User: Which surface does this nanobody cover on its target, a Spirochaetales transcriptional regulator with an XRE-family HTH domain?

Target, possibly a single domain: MQDLEIRNRVAENIRSIRKSKKLTQFQLAEKANLSEGTIKSIELAHSYPEEKTLSQITDALEIDVVKLFMPASDSFKENKENAAKLKSAIASDVRNYVNEVLKEFE

Starting nanobody: QVQLVESGGGLVQPGGSLRLSCAASGFTLSDFLMIWVRQAPGKGPEWIAYIIDGYKGYRDDSTKGRFTISRDNAKNTLYLQMTSLKPEDTALYYCARAQLSPPPKLYRGPGTQVTVSS

Predicted structure:
Amino acid sequence: MQDLEIRNRVAENIRSIRKSKKLTQFQLAEKANLSEGTIKSIELAHSYPEEKTLSQITDALEIDVVKLFMPASDSFKENKENAAKLKSAIASDVRNYVNEVLKEFE
Amino acid sequence: QVQLVESGGGLVQPGGSLRLSCAASGFTLSDFLMIWVRQAPGKGPEWIAYIIDGYKGYRDDSTKGRFTISRDNAKNTLYLQMTSLKPEDTALYYCARAQLSPPPKLYRGPGTQVTVSS
């Protein structure tokens, strides 16, 4: 999974989730304490959010950051071989994430 | 305010079944990575199963064969169906919401006790 593919996926997911929560780009920017221009640039995949900016956006959207990296649910319908590889990669990444957050259990 | 409340635990004989529930409030359950975690006496916490979007995962083959994670988005509730329970499954079971932000956070409830004893 290449850098450009990741940028496009994050951009698409932010836009889709923002719309599902009935927020304008301006409203998301205000909630995240970011400029509207920043939100527009990210959603157009013209820039990629730094870790802090990503956290601000996910906090404002009230979602887990993992949701921004998940492929669309119907992307698996196009190719069985690619879908199997993607599912395996996702499972490995999520397992690593679970192990990391479990350190904060206590 | 984020709140998670587990229920459905109890005393059961080996081979028995239990269904754990986790009522979530203050957030939309389907927007987060949700995890069932257990902690047996004298041991560290152990994740059992996770669910995110349409993806589910289990700690190992033994868990996958006996436990099923699921959710009901309309009720904002997470479930863990447990079957073929063994004494080593005895633990305090927690529902947890994972959120990665610096620093990483894990929100959990008080837990529900599962005791498997003959």

Model: It covers the largely hydrophobic face of the target's C-terminal helix, from Ile90 to just beyond its end at Phe105, and a neighbouring patch around Asp64, Lys67 and Met70. The framework lies against the helix, while the CDR loops span both regions. Every structure and outcome here is a model's prediction, and none has been measured. Numbering is sequential along each chain and follows no antibody scheme.

User: What does p.Ile52Val/p.Arg59Pro do in CDR2?

Model: Predicted binding is about the same, so the starting design remains the baseline, the design each mutant is built on and compared with. Binder Ile52 rests against target Lys67 and Met70. The shorter valine keeps only Met70, which binder Asp53 now also touches. Proline preserves the hydrogen bond that Arg59 makes to target Arg95 through the backbone, which may explain why the arginine is dispensable here.

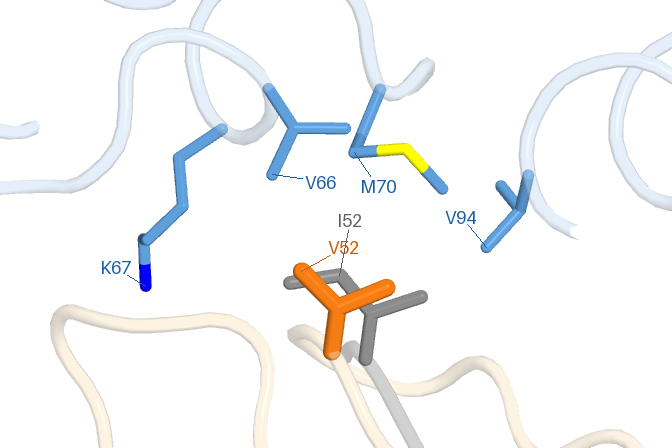
The p.Ile52Val site, with the old side chain gray, the new one orange, and target Val66, Lys67, Met70 and Val94 blue. Each close-up shows one of several predicted models, with close polar atoms joined by dashes; the text counts only contacts that most of the models share.

User: And p.Tyr55Phe/p.Gln99Lys?

Model: This mutant scores above the baseline and replaces it. In CDR2, Phe55 keeps tyrosine's contacts with target Met70, Phe76 and Ile90 and adds Pro71. In CDR3, Gln99 only grazes target Asp64 and Tyr97, and lysine finds no lasting partner. Removing a hydroxyl plausibly suits the nonpolar patch around the ring, though this pair cannot separate the mutations.

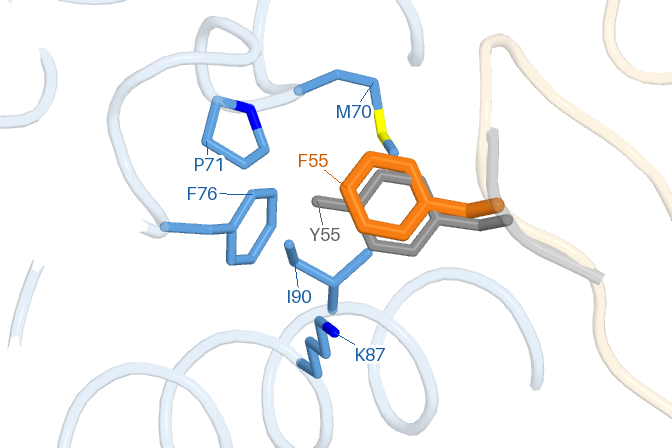
Binder p.Tyr55Phe beside target Met70, Pro71, Phe76 and Ile90.

User: What about p.Leu100Ser in CDR3?

Model: Predicted binding is stronger, and the mutation is carried forward. Leucine lies against target Asp64, Val65 and Tyr97, whereas serine just brushes Asp59. Meanwhile, binder Ser101 gains a backbone hydrogen bond to target Ser55, and binder Leu106 loses contact with target Leu102. A small polar residue may let the loop settle toward the target's polar surface.

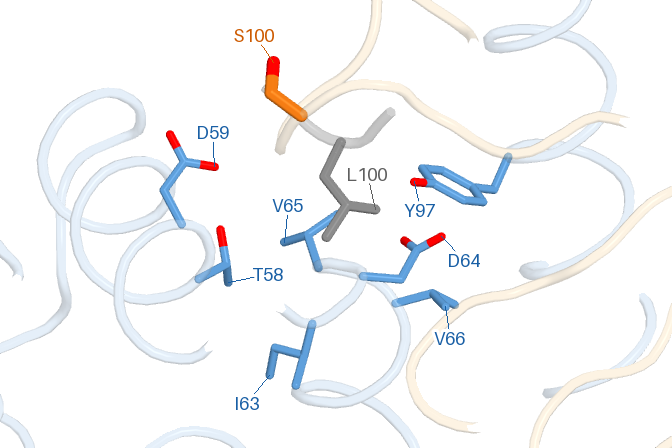
Binder p.Leu100Ser with target Asp59, Asp64, Val65 and Tyr97.

User: How does p.Phe55Tyr/p.Pro104Tyr fare?

Model: It is less likely to bind, by the model, and is dropped. Binder Tyr55 touches target Phe76 instead of Pro71, keeping Met70 and Ile90. In CDR3, Tyr104 trades proline's contact with target Glu104 for Val65 and Val101. Binder Ser101 still meets target Ser55 but loses its hydrogen bond. Either mutation could be responsible.

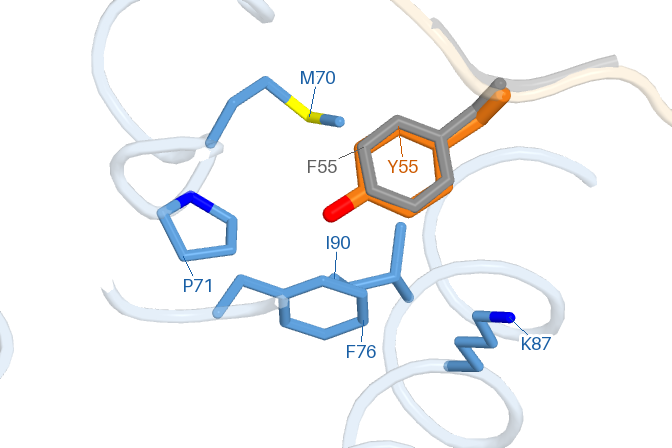
Binder p.Phe55Tyr among target Met70, Pro71, Phe76 and Ile90.

User: What happens with p.Asp53Ala in CDR2?

Model: Predicted binding is much weaker, so aspartate stays. Binder Asp53 forms a salt bridge with target Lys67, while alanine offers only a nonpolar contact with Met70. Binder Ile52 also loses Lys67, and binder Ser101 its bond to target Ser55. A new bridge from binder Asp31 to Lys67 does not compensate, suggesting that the placement of the negative charge matters.

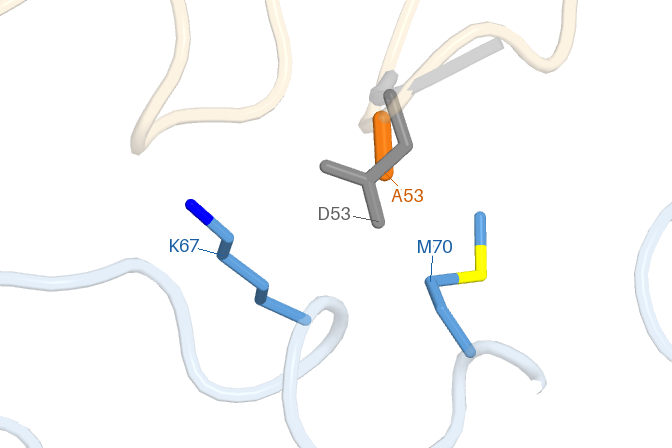
Binder p.Asp53Ala next to target Lys67 and Met70.

User: And p.Pro103Arg/p.Pro104Leu in CDR3?

Model: The pair scores below the baseline and is set aside. Binder Pro103 sits against target Tyr97 and Val101, but arginine makes no stable contact. Leu104 reaches target Tyr97, Glu100 and Val101 in place of proline's Glu104, and binder Ser101 loses its bond to target Ser55. Replacing adjacent prolines may loosen the loop, at a cost the new packing cannot repay.

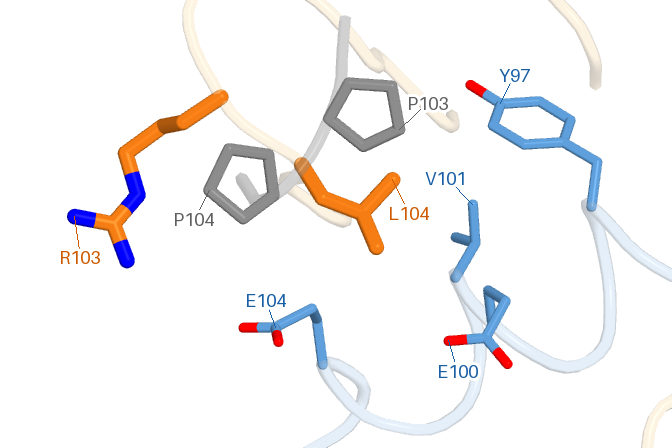
Binder p.Pro103Arg/p.Pro104Leu with target Tyr97, Glu100, Val101 and Glu104.

User: What does p.Leu106Met do?

Model: It scores level with the baseline, which stays. At this CDR3 position, both side chains touch target Val101 and Phe105, with methionine exchanging Glu104 for Leu102. Binder Ser100 gains a hydrogen bond to target Asp59 as binder Ser101 loses its bond to Ser55. These similarly sized hydrophobic residues appear interchangeable here.

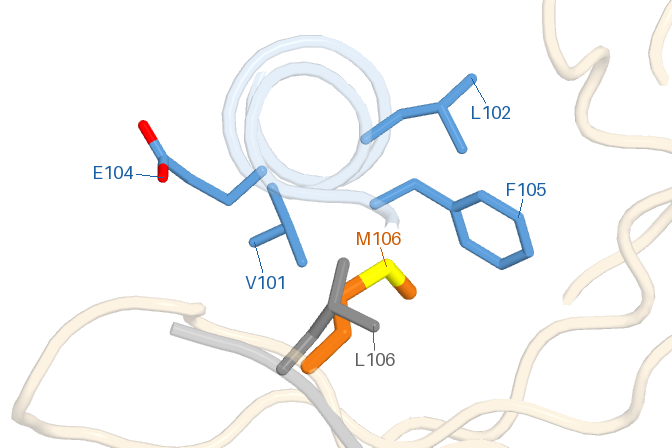
Binder p.Leu106Met near target Val101, Leu102, Glu104 and Phe105.

User: How about p.Ile52Glu?

Model: By the model, this mutant is far less likely to bind, and it is discarded. Binder Ile52 nestles among target Val66, Lys67, Met70 and Val94. With glutamate, the model cannot place the binder reliably, so there are no new contacts to interpret. Burying a charge among mostly nonpolar neighbours is probably costly, even with a lysine nearby.

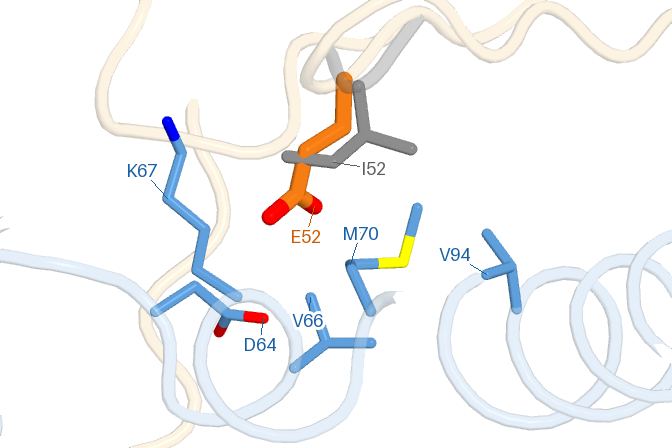
Binder p.Ile52Glu with target Val66, Lys67, Met70 and Val94.

User: What comes of p.Pro102Leu/p.Pro104Leu?

Model: Predicted binding is stronger, making this the new baseline. Binder Leu102 keeps proline's contact with target Glu51 and takes over from Ser101 in forming a backbone hydrogen bond to target Ser55. Binder Leu104 leaves target Glu104 for Tyr97, Glu100 and Val101. Binder Ser100 now hydrogen-bonds to target Thr58 and Asp59, and binder Asp53 presses against Lys67.

Unlike proline, leucine has a backbone NH to donate, which may help at position 102. Since p.Pro104Leu also appears in a lower-scoring pair, its accompanying mutation seems to matter, but neither leucine is tested alone.

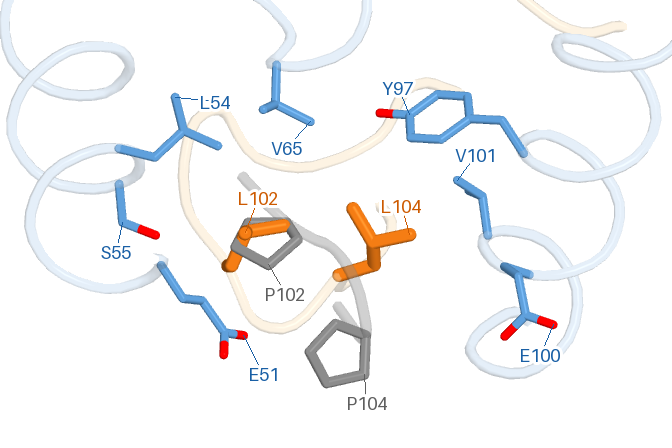
Binder p.Pro102Leu/p.Pro104Leu with target Glu51, Ser55, Tyr97, Glu100 and Val101.

User: And p.Phe55Tyr/p.Leu102Pro?

Model: It scores below the baseline and is not kept. Binder Tyr55 has the same partners as phenylalanine. Pro102 loses target Glu51 and the backbone bond to Ser55, which it now only skims, although binder Ser101 gains a hydrogen bond to target Asp59. The lost backbone bond may contribute, but the effects of the two mutations are entangled.

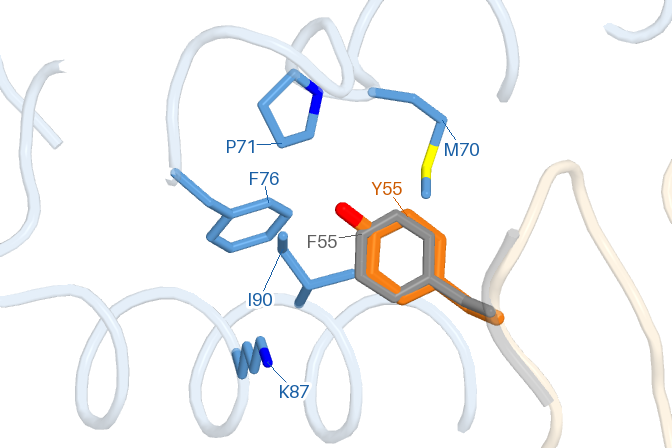
Binder p.Phe55Tyr near target Met70, Phe76 and Ile90.

User: What about p.Phe55Tyr/p.Leu104Tyr?

Model: Predicted binding is weaker, so the baseline holds. Binder position 55 again keeps its partners, while Tyr104 gives up leucine's packing on the helix for glancing contacts with target Tyr97 and Glu104. The larger, stiffer ring may fit poorly, though either tyrosine could carry the penalty.

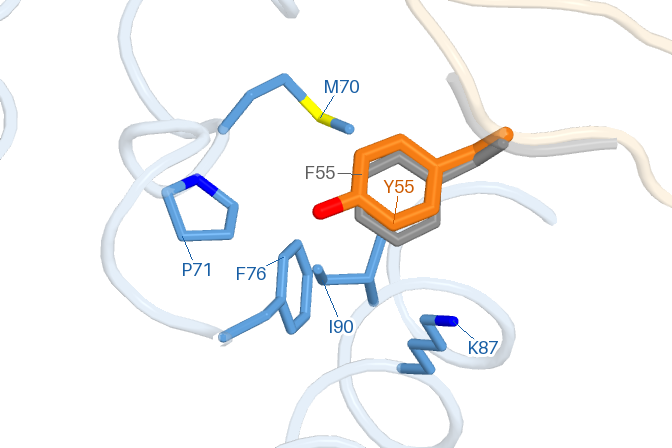
Target Met70, Phe76, Lys87 and Ile90 around binder p.Phe55Tyr.

User: What does p.Phe55Tyr do alone?

Model: It scores below the baseline, and phenylalanine stays. Both rings touch target Met70, Phe76 and Ile90, and the only loss is binder Asp53's packing against target Lys67, so the contacts explain little. The hydroxyl may have to shed water without gaining a hydrogen bond. This isolated comparison supports crediting Phe55 in its earlier pairing with Lys99.

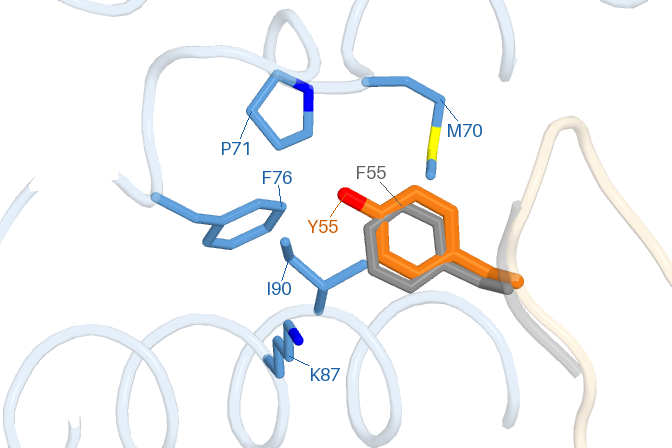
Binder p.Phe55Tyr with target Met70, Pro71, Phe76 and Ile90.

User: And p.Phe55Tyr/p.Pro103Arg?

Model: The model finds it less likely to bind, leaving the baseline unchanged. Binder Tyr55 adds target Pro71, and neither proline nor arginine at 103 holds a steady contact. Binder Ser100 and Leu102 lose their hydrogen bonds, while Ser101 picks up target Ser55 and Val65. Pro103 may help shape the loop, but Tyr55 alone could account for the outcome.

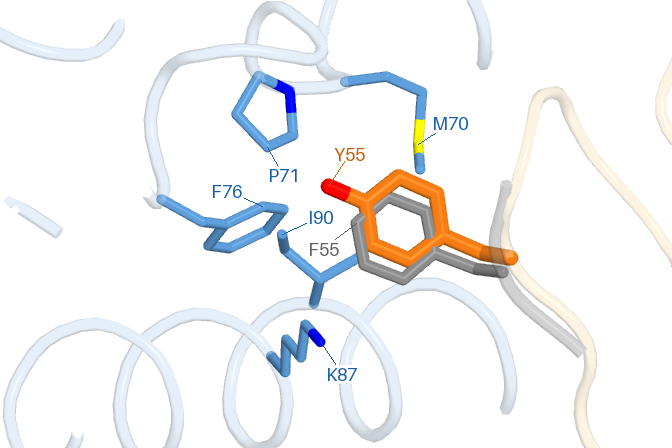
Target Met70, Pro71, Phe76 and Ile90 beside binder p.Phe55Tyr.

User: How does p.Ser100Tyr/p.Leu104Tyr turn out?

Model: It scores far below the baseline and is dropped. Binder Tyr100 loses serine's hydrogen bonds to target Thr58 and Asp59 and hardly reaches Val65. Tyr104 keeps target Val101 but exchanges Tyr97 and Glu100 for Glu104, and binder Leu102 loses its bond to target Ser55. The bulky rings plausibly push CDR3 away from its polar partners.

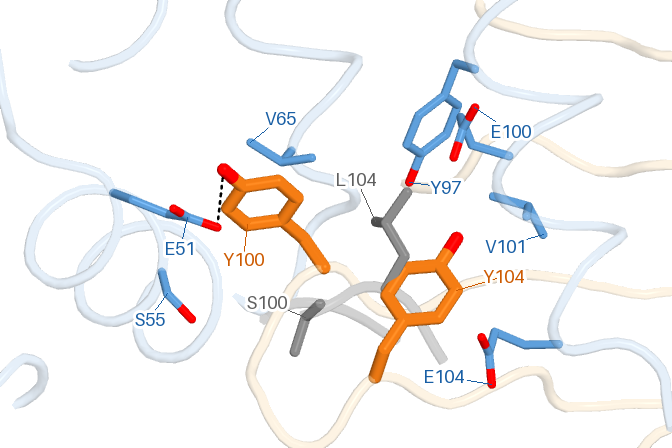
Binder p.Ser100Tyr/p.Leu104Tyr with target Ser55, Val65, Tyr97, Val101 and Glu104.

User: And p.Leu104Tyr by itself?

Model: Predicted binding is weaker, so leucine remains. Tyrosine retains target Tyr97 but loses Glu100 and Val101, suggesting that a branched aliphatic side chain fits this helix better. The decline is smaller than with Tyr100 alongside, which implies that p.Ser100Tyr adds a cost of its own.

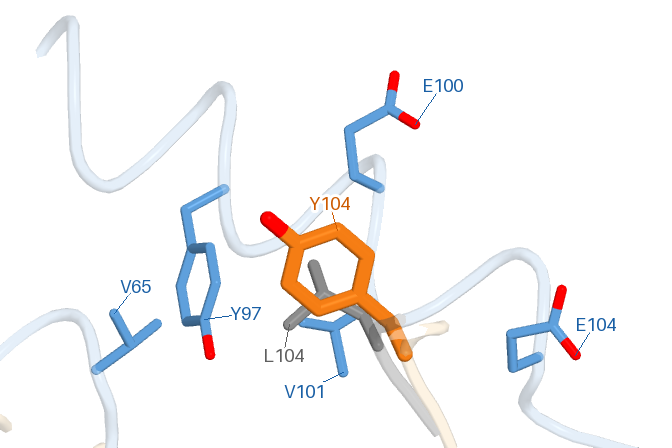
Binder p.Leu104Tyr beside target Tyr97, Glu100 and Val101.

User: What about p.Lys105Phe in CDR3?

Model: This mutant is much less likely to bind, by the model, and is not adopted. Either side chain merely brushes target Glu104. Binder Phe55 gains target Lys87, and binder Asp53 loses its packing against Lys67, but these shifts do not explain so large a drop. Lysine may supply longer-range attraction to the acidic end of the helix, or simply suit an exposed position.

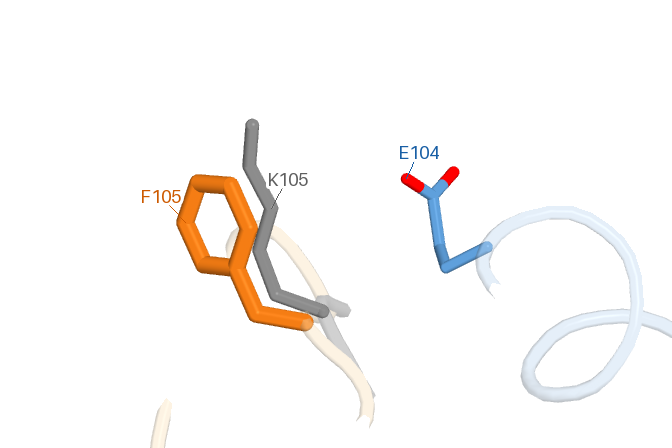
Binder p.Lys105Phe near target Glu104.

User: What does p.Phe55Leu do?

Model: It gives weaker predicted binding, and the baseline stands. Leucine keeps target Ile90 but loses Met70 and Phe76. Being hydrophobic is apparently not enough, and the patch seems to need the breadth of a ring.

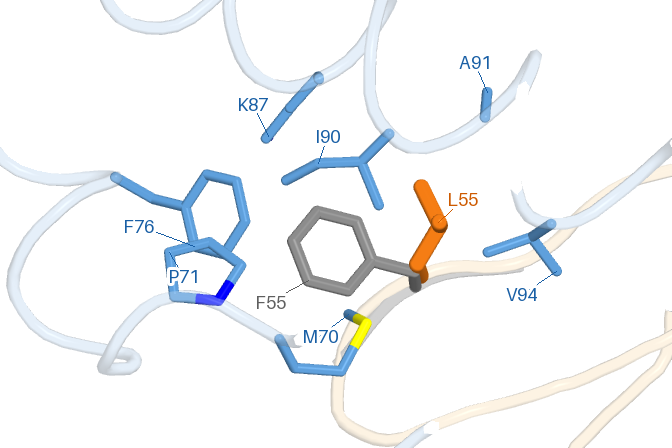
Binder p.Phe55Leu among target Met70, Phe76 and Ile90.

User: Which design comes out best overall?

Model: The one carrying p.Tyr55Phe/p.Gln99Lys/p.Leu100Ser/p.Pro102Leu/p.Pro104Leu. It scores far above the start, with moderate confidence in its predicted interface.

Its sequence: QVQLVESGGGLVQPGGSLRLSCAASGFTLSDFLMIWVRQAPGKGPEWIAYIIDGFKGYRDDSTKGRFTISRDNAKNTLYLQMTSLKPEDTALYYCARAKSSLPLKLYRGPGTQVTVSS

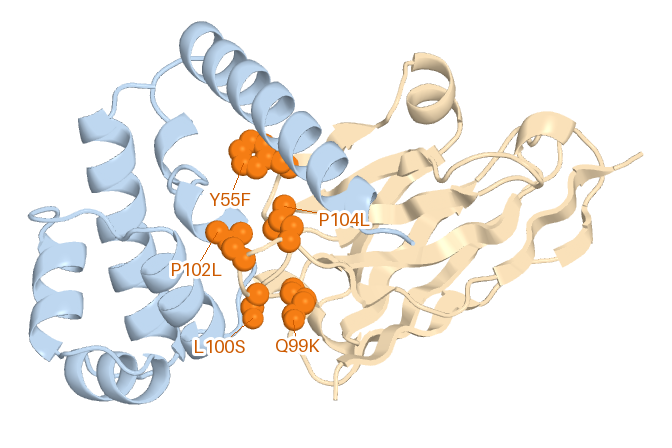
The whole final complex, with the target pale blue, the binder pale orange, and side chains that differ from the start as orange spheres.

User: What does this target want from a binder?

Model: The predictions favor hydrophobic cover for the target's C-terminal helix, with polar anchors beside it. Binder Leu33, Ile35, Val37, Trp47 and Tyr50 supply much of that cover, and Asp31 bridges to target Lys21, though none of these is varied. In CDR2, the model prefers isoleucine or valine at 52, aspartate at 53 facing target Lys67, and phenylalanine at 55.

In CDR3, it favors a small polar Ser100, Leu102 and Leu104 together around a retained Pro103, lysine at 105, and leucine or methionine at 106. The contribution of Lys99 is unresolved.

The binder changes to avoid, according to the predictions, are glutamate at 52, alanine at 53, tyrosine or leucine at 55, bulk at 100, tyrosine at 104 and phenylalanine at 105.